# Fitting an antibody to the helices of an HPt domain

Glu51 sits on a helix of the target, an HPt domain-containing protein from Hyphomicrobiales incertae sedis, placing a negative charge among largely nonpolar neighbours. An antibody Fv approaches it with both chains. All structures and binding outcomes here come from computation, not measurement.

Target sequence: MLVAQRIESSAFDRPLDLVHLSRQTLGDRHLEREVLSIFRSQARKVLFQLEALTDPSNRLEIAHALNGSAKGVGAWRVATAAEALENAARTGAPVGEPLAVLAECISEVVGEIEDLLTEA

Starting antibody: VH: QVQLKQSGPGLVQPGGSLSITCTVSGFKLRHYLIHWVRQSPGKGLEWLGVIDDNGNTHYNTPFTSRLSINKDNSKSQVFFKMNSLQSNDTAIYYCARSLLHPHSGFDYWGQGTLVTVSA VL: DIQMTQSPVILSVSPGERVSFSCRASQSVSIRLHWYQQRTNGSPRLLIKYADALDSGIPSRFSGSGSGTDFTLSINSVESEDIADYYCQQTSDDQLTFGAGTKLELK

Co-folded model of the target and the binder:
Amino acid sequence: MLVAQRIESSAFDRPLDLVHLSRQTLGDRHLEREVLSIFRSQARKVLFQLEALTDPSNRLEIAHALNGSAKGVGAWRVATAAEALENAARTGAPVGEPLAVLAECISEVVGEIEDLLTEA
Amino acid sequence: QVQLKQSGPGLVQPGGSLSITCTVSGFKLRHYLIHWVRQSPGKGLEWLGVIDDNGNTHYNTPFTSRLSINKDNSKSQVFFKMNSLQSNDTAIYYCARSLLHPHSGFDYWGQGTLVTVSA
Amino acid sequence: DIQMTQSPVILSVSPGERVSFSCRASQSVSIRLHWYQQRTNGSPRLLIKYADALDSGIPSRFSGSGSGTDFTLSINSVESEDIADYYCQQTSDDQLTFGAGTKLELK
């Protein structure tokens, strides 16, 4: 019998890649908390903007910026969802599905960040 | 498994108060919004209010003076209270979950609590 | 408040038929429009979110479309388990509202 190879949590299995974040901030916990607080606020604001926009060019620009910020903090699922929204905006495809996925990913990472910032 | 379980049915006299407890499991209460909705033959589905991750509330305007929603994150419980009930408040009352994002739909619902207001 | 108008009130169909449900908003809600199914004695069940995205576990025979004020839910081949009431909901403003519903029944 093949021993079931446990698939270790990958960077994409969690809302936030804390190893990546620690590397990007050189282990500075104060800076990590500050970066996470800024990203949480940005992600909430950007999601509201993306839902209201109808102009593909503006939607693409905002989704692209979120994609970059998400990669910076290690929110890989948010980055992937933002990229899908970029592609839909670029090709004129329906945006409801990628926007729904993005909302879920943002909600997950915001909840994780709230937990991290509330606990010592 | 995500679940929202509501306290059982209520019989309320006119002018009385209604209290319903929604107990959640399978998710952290502070990561989601909890909404309250009622359903009656006369008005259909009617949104009543929401409590957010921080305990802040927002109510449907005509209910603001008689509705109170509170929660206890550590007990995974949301508390719904409505005062001054009259016969047209007879309905099935639901708690329902949404993402922290206020524009999302309600992905999980409680089983409902039938509330009857009788003279 | 944003009024949500659903039509028709009742749809009578045979199994295997395609059916469409209409939902109209009194002002633009962009894509902040969600669809629910409610079977007899059941709680509402989220079917479609953000106008066109299927919720997890929803059969692919369901689809949604629209933006702004006019929205459509479709079932491309009705099954007996689809007999239910269907509601649209807008979440665009701070006063959330539902349509009055459309009942789907078998002929």

The prefixes H: and L: mark the antibody's heavy and light chains, and unprefixed residues belong to the target. Numbering is sequential along each chain. Each variant is made from, and compared with, the best design so far, called the parent.

## The Glu51 face and the helix bearing Asp115

What does L:I31V+L:Y50R do to the starting design?

Computed binding goes down sharply. In the parent, L:Ile31 of CDR-L1 rests on Leu99, while L:Tyr50 of CDR-L2 hydrogen-bonds to Glu51 and lies against Gly96, Ala100 and Ala103. The variant cannot be placed reliably on the target. Arginine may be a poor substitute for a ring on this surface, but the two edits cannot be separated.

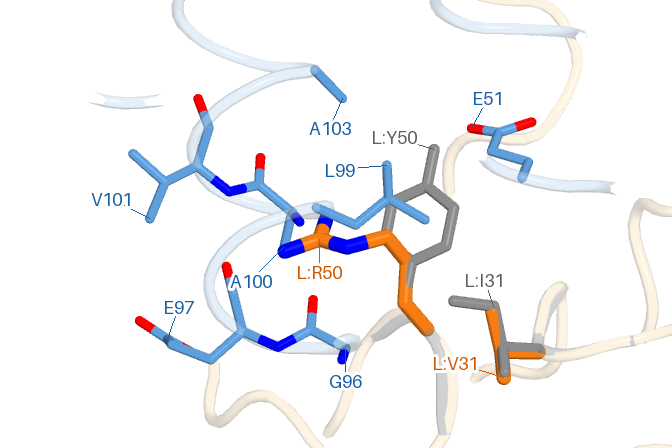
L:I31V+L:Y50R is laid onto the parent's pose near Glu51, Leu99 and Ala100, with old side chains gray, new ones orange and target residues blue. Each close-up shows one of several predicted models, with close polar atoms joined by dashes; the text goes by what most predictions agree on, which may be fewer bonds.

How does H:H31Q+L:Y50L fare?

It ranks far lower. The parent's H:His31, in CDR-H1, hydrogen-bonds to Asp115 and the backbone of Gly111. The variant's binding mode is too uncertain to show whether glutamine does likewise. Leucine lacks both the ring and the hydroxyl of L:Tyr50, a plausible cost, though either edit could be responsible.

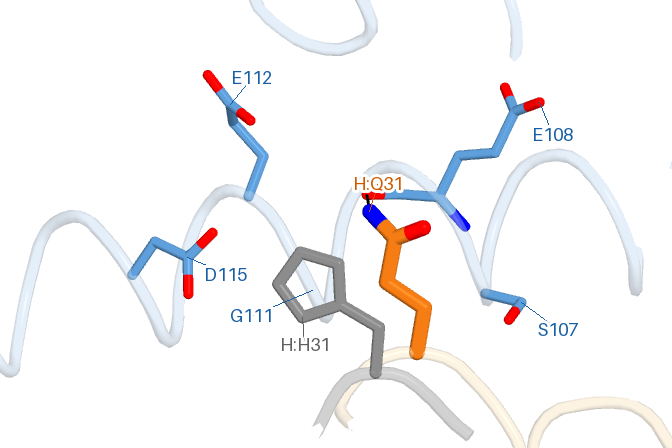
H:H31Q is shown beside Gly111, Glu112 and Asp115.

What about H:H31Y+H:L100M?

The pair is predicted to be strongly damaging. It replaces the same histidine along with H:Leu100 of CDR-H3, whose backbone hydrogen-bonds to Ser107. Methionine could in principle keep that bond, but no dependable arrangement of the complex emerges, so contacts cannot explain the loss.

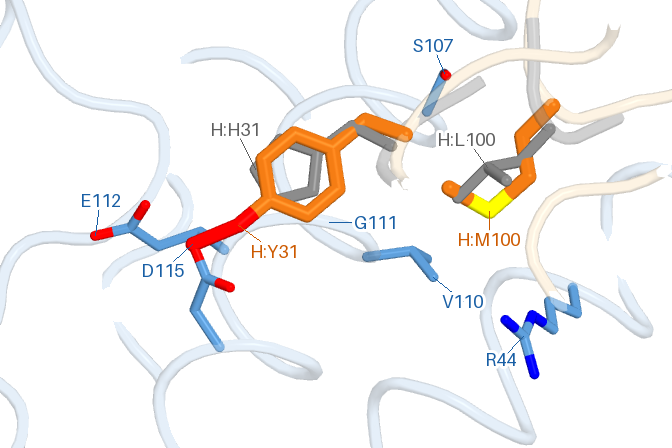
H:H31Y+H:L100M appears with Ser107, Val110, Gly111 and Asp115.

What follows from H:Y32F+H:L99P?

This variant is predicted to bind much more weakly, and its position on the target is unresolved. In the parent, H:Tyr32 of CDR-H1 makes no consistent contact, whereas H:Leu99 of CDR-H3 covers Ala103, Glu104 and Ser107. Proline could remove that cover and bend the loop, although its effect is not isolated.

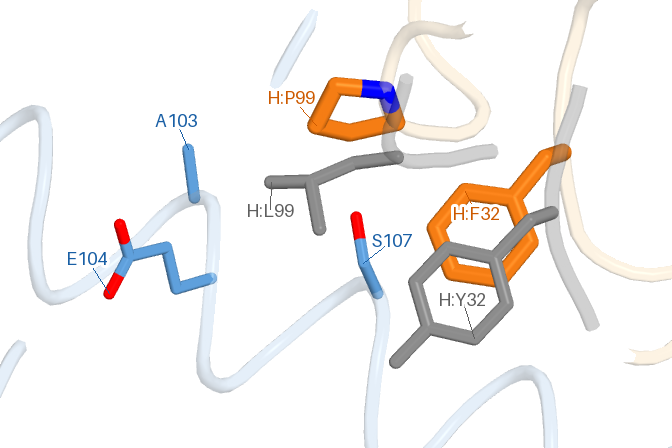
H:Y32F+H:L99P is drawn with Ala103, Glu104 and Ser107.

How does H:H31R+L:I31L compare?

It is predicted to be advantageous and becomes the parent. H:Arg31 stays against Gly111 and trades histidine's hydrogen bonds for salt bridges to Glu112 and Asp115, while L:Leu31 keeps the contact with Leu99. Elsewhere, H:Lys28 loses its bridge to Asp115, L:Tyr50 reaches Leu99, and the backbone bond to Ser107 passes from H:Leu100 to H:His101. A long, positive side chain plausibly suits this acidic stretch, but the gain belongs to the pair.

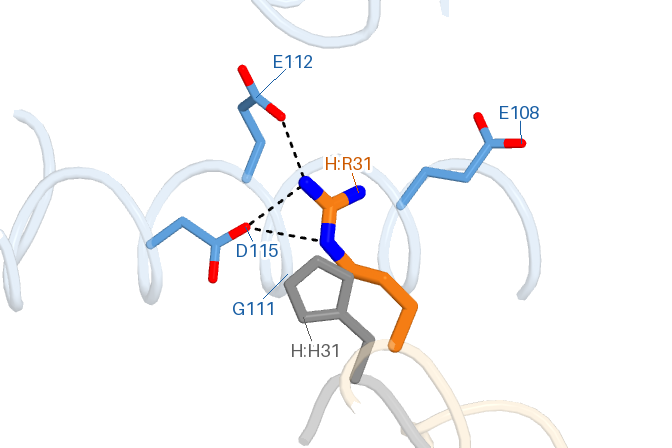
H:H31R is shown with Glu108, Gly111, Glu112 and Asp115.

## CDR-H3, CDR-H1 and CDR-L1

What happens with H:H101S?

The edit is predicted to be highly deleterious. H:His101, in CDR-H3, lies against Leu47 and Glu51 and hydrogen-bonds to the latter. Serine keeps a bond to Glu51 but loses the packing and the backbone bond to Ser107. A polar group alone seems insufficient here without the ring that fills the space.

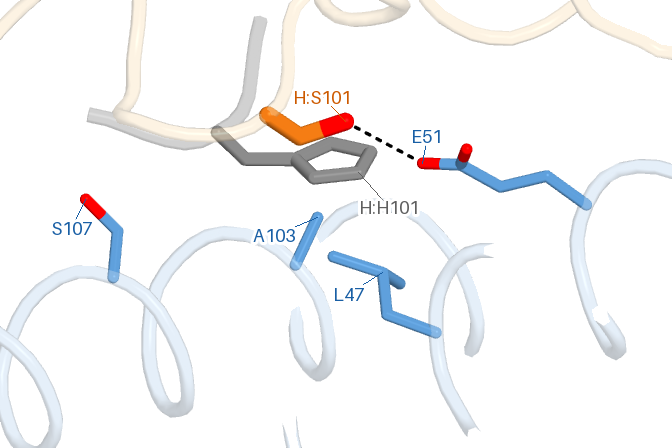
H:H101S appears among Leu47, Glu51, Ala103 and Ser107.

And next door, H:L100H?

It ranks far below the parent. Leucine only grazes Ser107 and Gly111, whereas histidine presses against Ser107 and Val110. Meanwhile, H:His101 loses its backbone bond to Ser107. The added contact may come at the price of unseating the neighbouring residue.

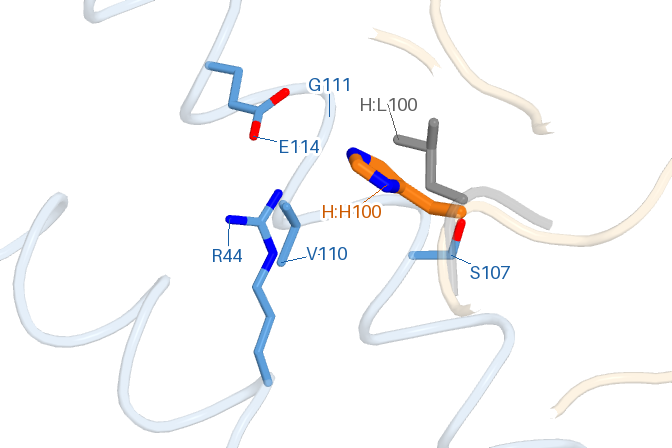
H:L100H is drawn near Ser107, Val110 and Gly111.

What is the effect of L:S30G?

Computed binding goes up, and the edit is kept. This CDR-L1 serine hydrogen-bonds to the backbone of Glu51 and touches Ala52. Glycine hardly contacts either, but the adjacent L:Leu31 gains a backbone-to-backbone hydrogen bond with Glu51. Removing the side chain probably lets the main chain settle against the helix.

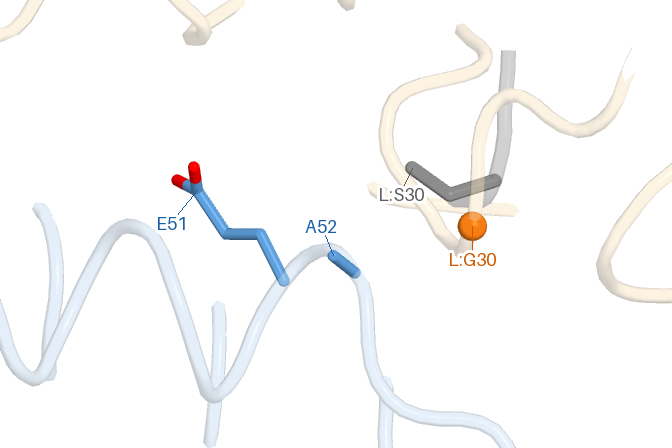
L:S30G is shown beside Glu51 and Ala52.

Where does H:R30H+H:R31Y rank?

It ranks much lower. Both CDR-H1 arginines give up salt bridges to Asp115 for hydrogen bonds, and the bridge from H:Arg31 to Glu112 disappears. Farther away, H:His101 loses its bond to Ser107 and L:Lys49 its bridge to Glu104. Removing positive charge opposite an acidic patch is a likely cause.

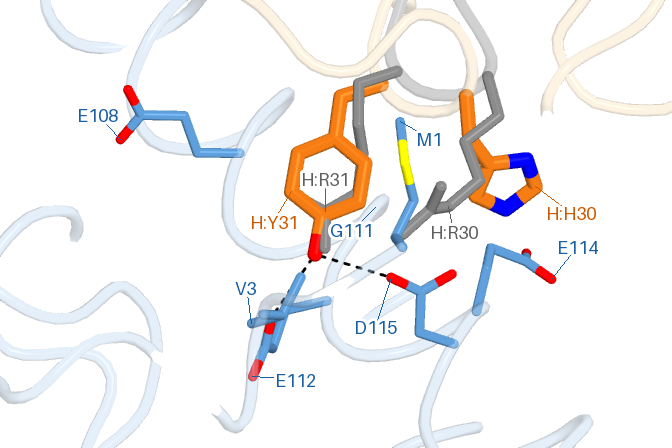
H:R30H+H:R31Y appears with Gly111, Glu112, Glu114 and Asp115.

What does H:H101R bring?

The variant is predicted to bind far more weakly. Arginine forms a salt bridge with Glu51 and still touches Leu47, but histidine's packing against Glu51 and its backbone bond to Ser107 are gone. Together with the serine result, this suggests that histidine's compact shape matters more than a complementary charge.

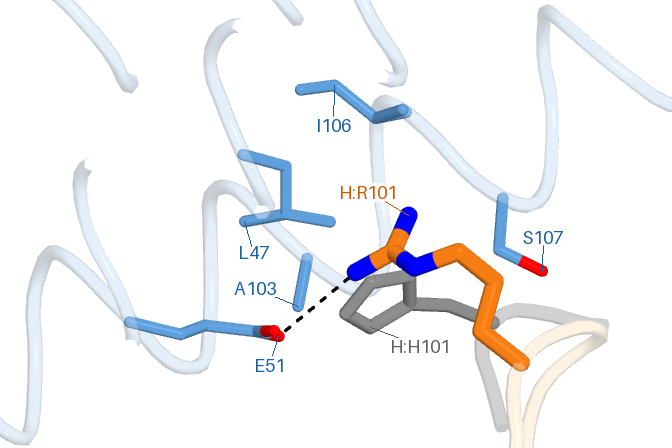
H:H101R is drawn among Leu47, Glu51, Ile106 and Ser107.

How does H:S104T turn out?

It is predicted to be beneficial and is carried forward. The CDR-H3 serine has no consistent target contact, and threonine merely brushes Ala103, although H:Leu100 now rests on Ser107. The branched side chain may steady the loop, since its direct contact explains little.

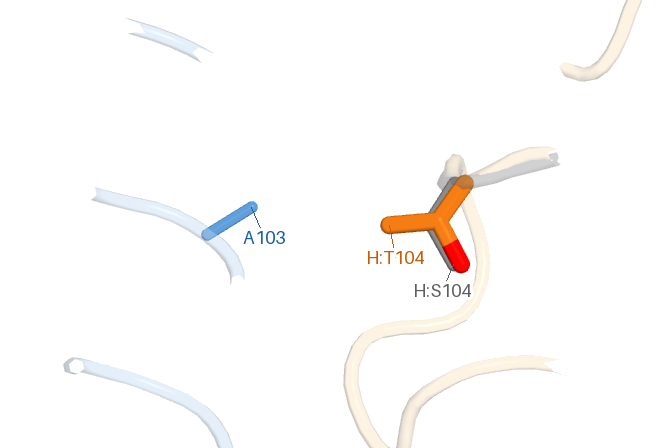
H:S104T is shown next to Ala103.

What comes of H:R31L+L:R32K?

Computed binding goes down steeply. Leucine still touches Gly111 but cannot bridge to Glu112 or Asp115. In CDR-L1, lysine stays against Glu51 yet loses arginine's salt bridge there, along with the packing on Phe48 and the hydrogen bond to its backbone. The bond from H:His101 to Ser107 also goes. Arginine's reach and forked tip probably matter, though neither edit is tested alone.

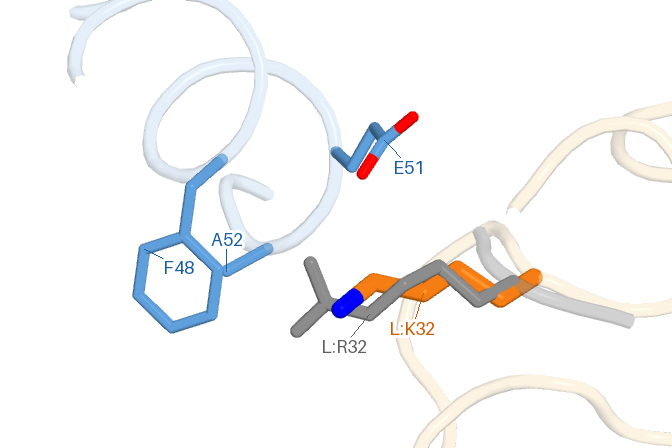
L:R32K appears beside Phe48, Glu51 and Ala52.

## Around CDR-L2 and the edges of the site

How does L:K49W+L:A53G fare?

This variant is predicted to bind more tightly and becomes the parent. At the framework position just before CDR-L2, tryptophan keeps lysine's contact with Ala100 but forfeits the salt bridge to Glu104. Within the loop, glycine only skims Gly96 and Glu97, where alanine sits firmly. H:His101 and H:Pro102 take over packing on Phe48 from L:Arg32, and L:Asp52 reaches Pro94. The edits may jointly let the antibody sit more snugly.

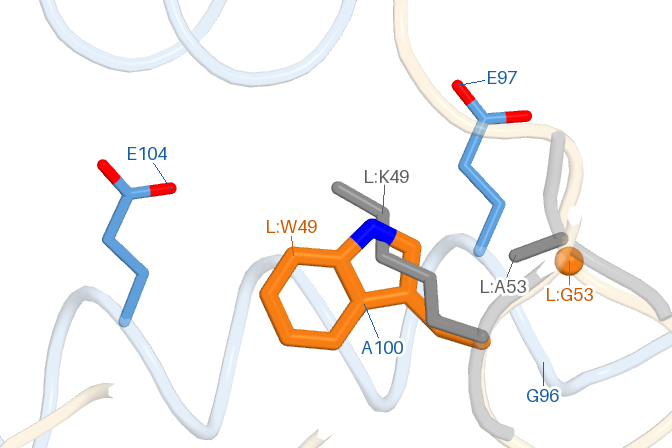
L:K49W+L:A53G is drawn with Gly96, Glu97, Ala100 and Glu104.

What does H:R30G change?

It is predicted to be neutral, and the parent stays as it is. Glycine loses the arginine's salt bridge to Asp115 and makes no lasting contact of its own. That bridge appears dispensable, perhaps because H:Arg31 already engages the same aspartate.

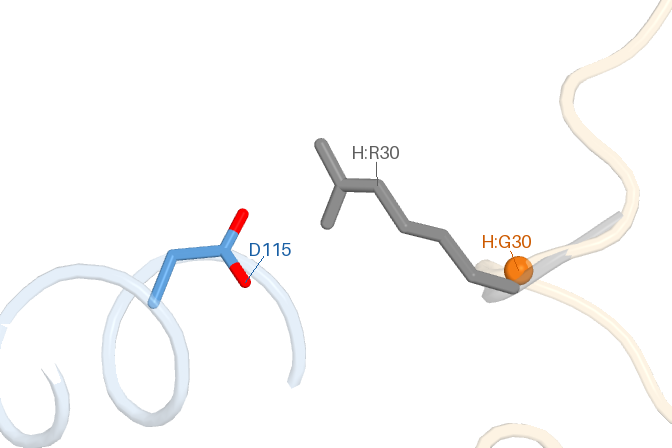
H:R30G is shown with Asp115.

What about L:G53Y?

It is predicted to be severely damaging. Unlike glycine, tyrosine lies against Glu97 and Ala100, but CDR-H3 loses packing from H:Leu100 on Ser107 and from H:His101 and H:Pro102 on Phe48. Bulk in CDR-L2 may act as a wedge, gaining local contact while shifting the heavy chain.

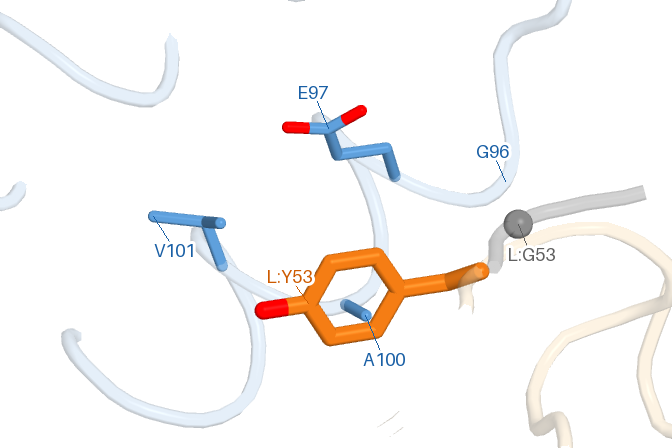
L:G53Y appears near Gly96, Glu97, Ala100 and Val101.

How does L:Y50N compare?

It ranks far lower. The parent's tyrosine hydrogen-bonds to Glu51 and spreads across Gly96, Leu99, Ala100 and Ala103, while the asparagine variant has no trustworthy placement. This single edit isolates the position. Asparagine, like arginine and leucine earlier, presumably cannot supply both a broad aromatic face and a well-placed polar tip.

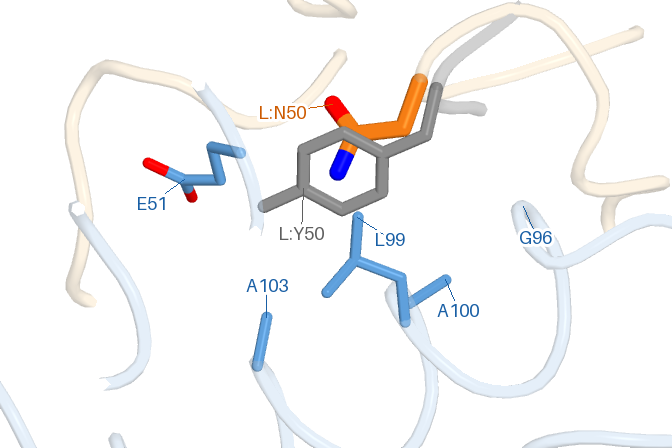
L:Y50N is laid onto the parent's pose beside Glu51, Gly96, Leu99, Ala100 and Ala103.

What happens with L:S56Y?

The edit is predicted to be tolerated, ranking about level with the parent, and is not kept. The CDR-L2 serine makes no regular contact, whereas tyrosine reaches Leu2 and Arg6 near the target's N-terminus. Extra contact outside the main site apparently adds little.

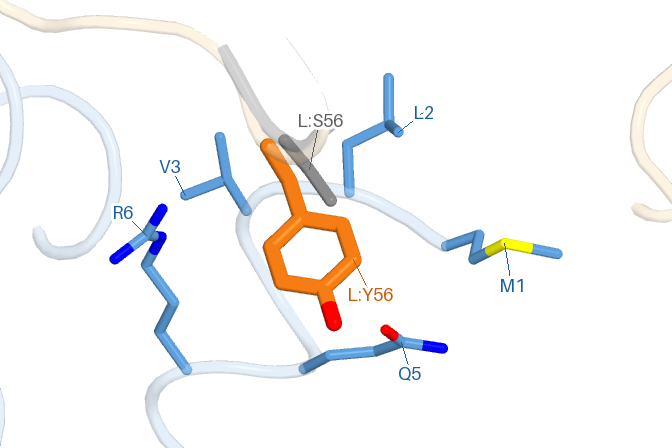
L:S56Y is drawn with Leu2, Val3, Gln5 and Arg6.

## The whole interface

The best design carries H:H31R+H:S104T+L:S30G+L:I31L+L:K49W+L:A53G. It ranks far higher than the start, and its interface is predicted with confidence.

Final antibody: VH: QVQLKQSGPGLVQPGGSLSITCTVSGFKLRRYLIHWVRQSPGKGLEWLGVIDDNGNTHYNTPFTSRLSINKDNSKSQVFFKMNSLQSNDTAIYYCARSLLHPHTGFDYWGQGTLVTVSA VL: DIQMTQSPVILSVSPGERVSFSCRASQSVGLRLHWYQQRTNGSPRLLIWYADGLDSGIPSRFSGSGSGTDFTLSINSVESEDIADYYCQQTSDDQLTFGAGTKLELK

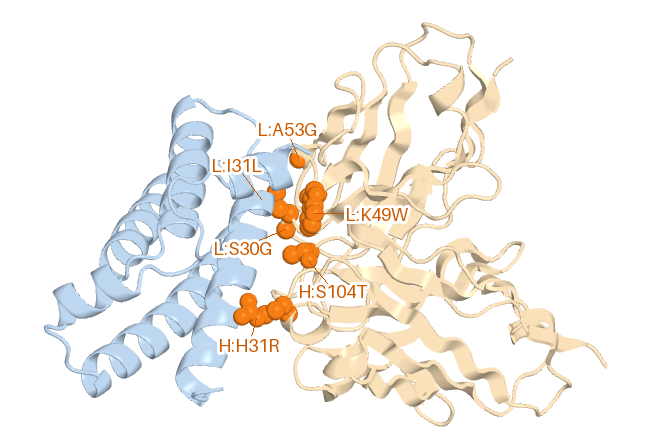
The whole final complex shows the target in pale blue and the antibody in pale orange, with side chains that differ from the start as orange spheres.

What does this target want from a binder?

The predictions favor surrounding Glu51 with side chains that both pack and hydrogen-bond. Single edits make the clearest case for the rings of L:Tyr50 and H:His101, while L:Arg32 has support from a paired edit. At the acidic patch of Glu112 and Asp115, they favor a long, positive side chain, H:Arg31, again on paired evidence. The neighbouring H:Arg30 appears optional.

Around these anchors, the predictions favor residues that seem to help the loops settle: L:Gly30, H:Thr104, and L:Gly53 together with L:Trp49. They disfavor a bulky tyrosine in place of L:Gly53, histidine in place of H:Leu100, and exchanging either central ring for a small polar or charged side chain. The backbone bond from H:His101 to Ser107 looks worth preserving, since several much lower-ranked variants lose it. A new contact is best judged by what it costs the rest of the modelled interface.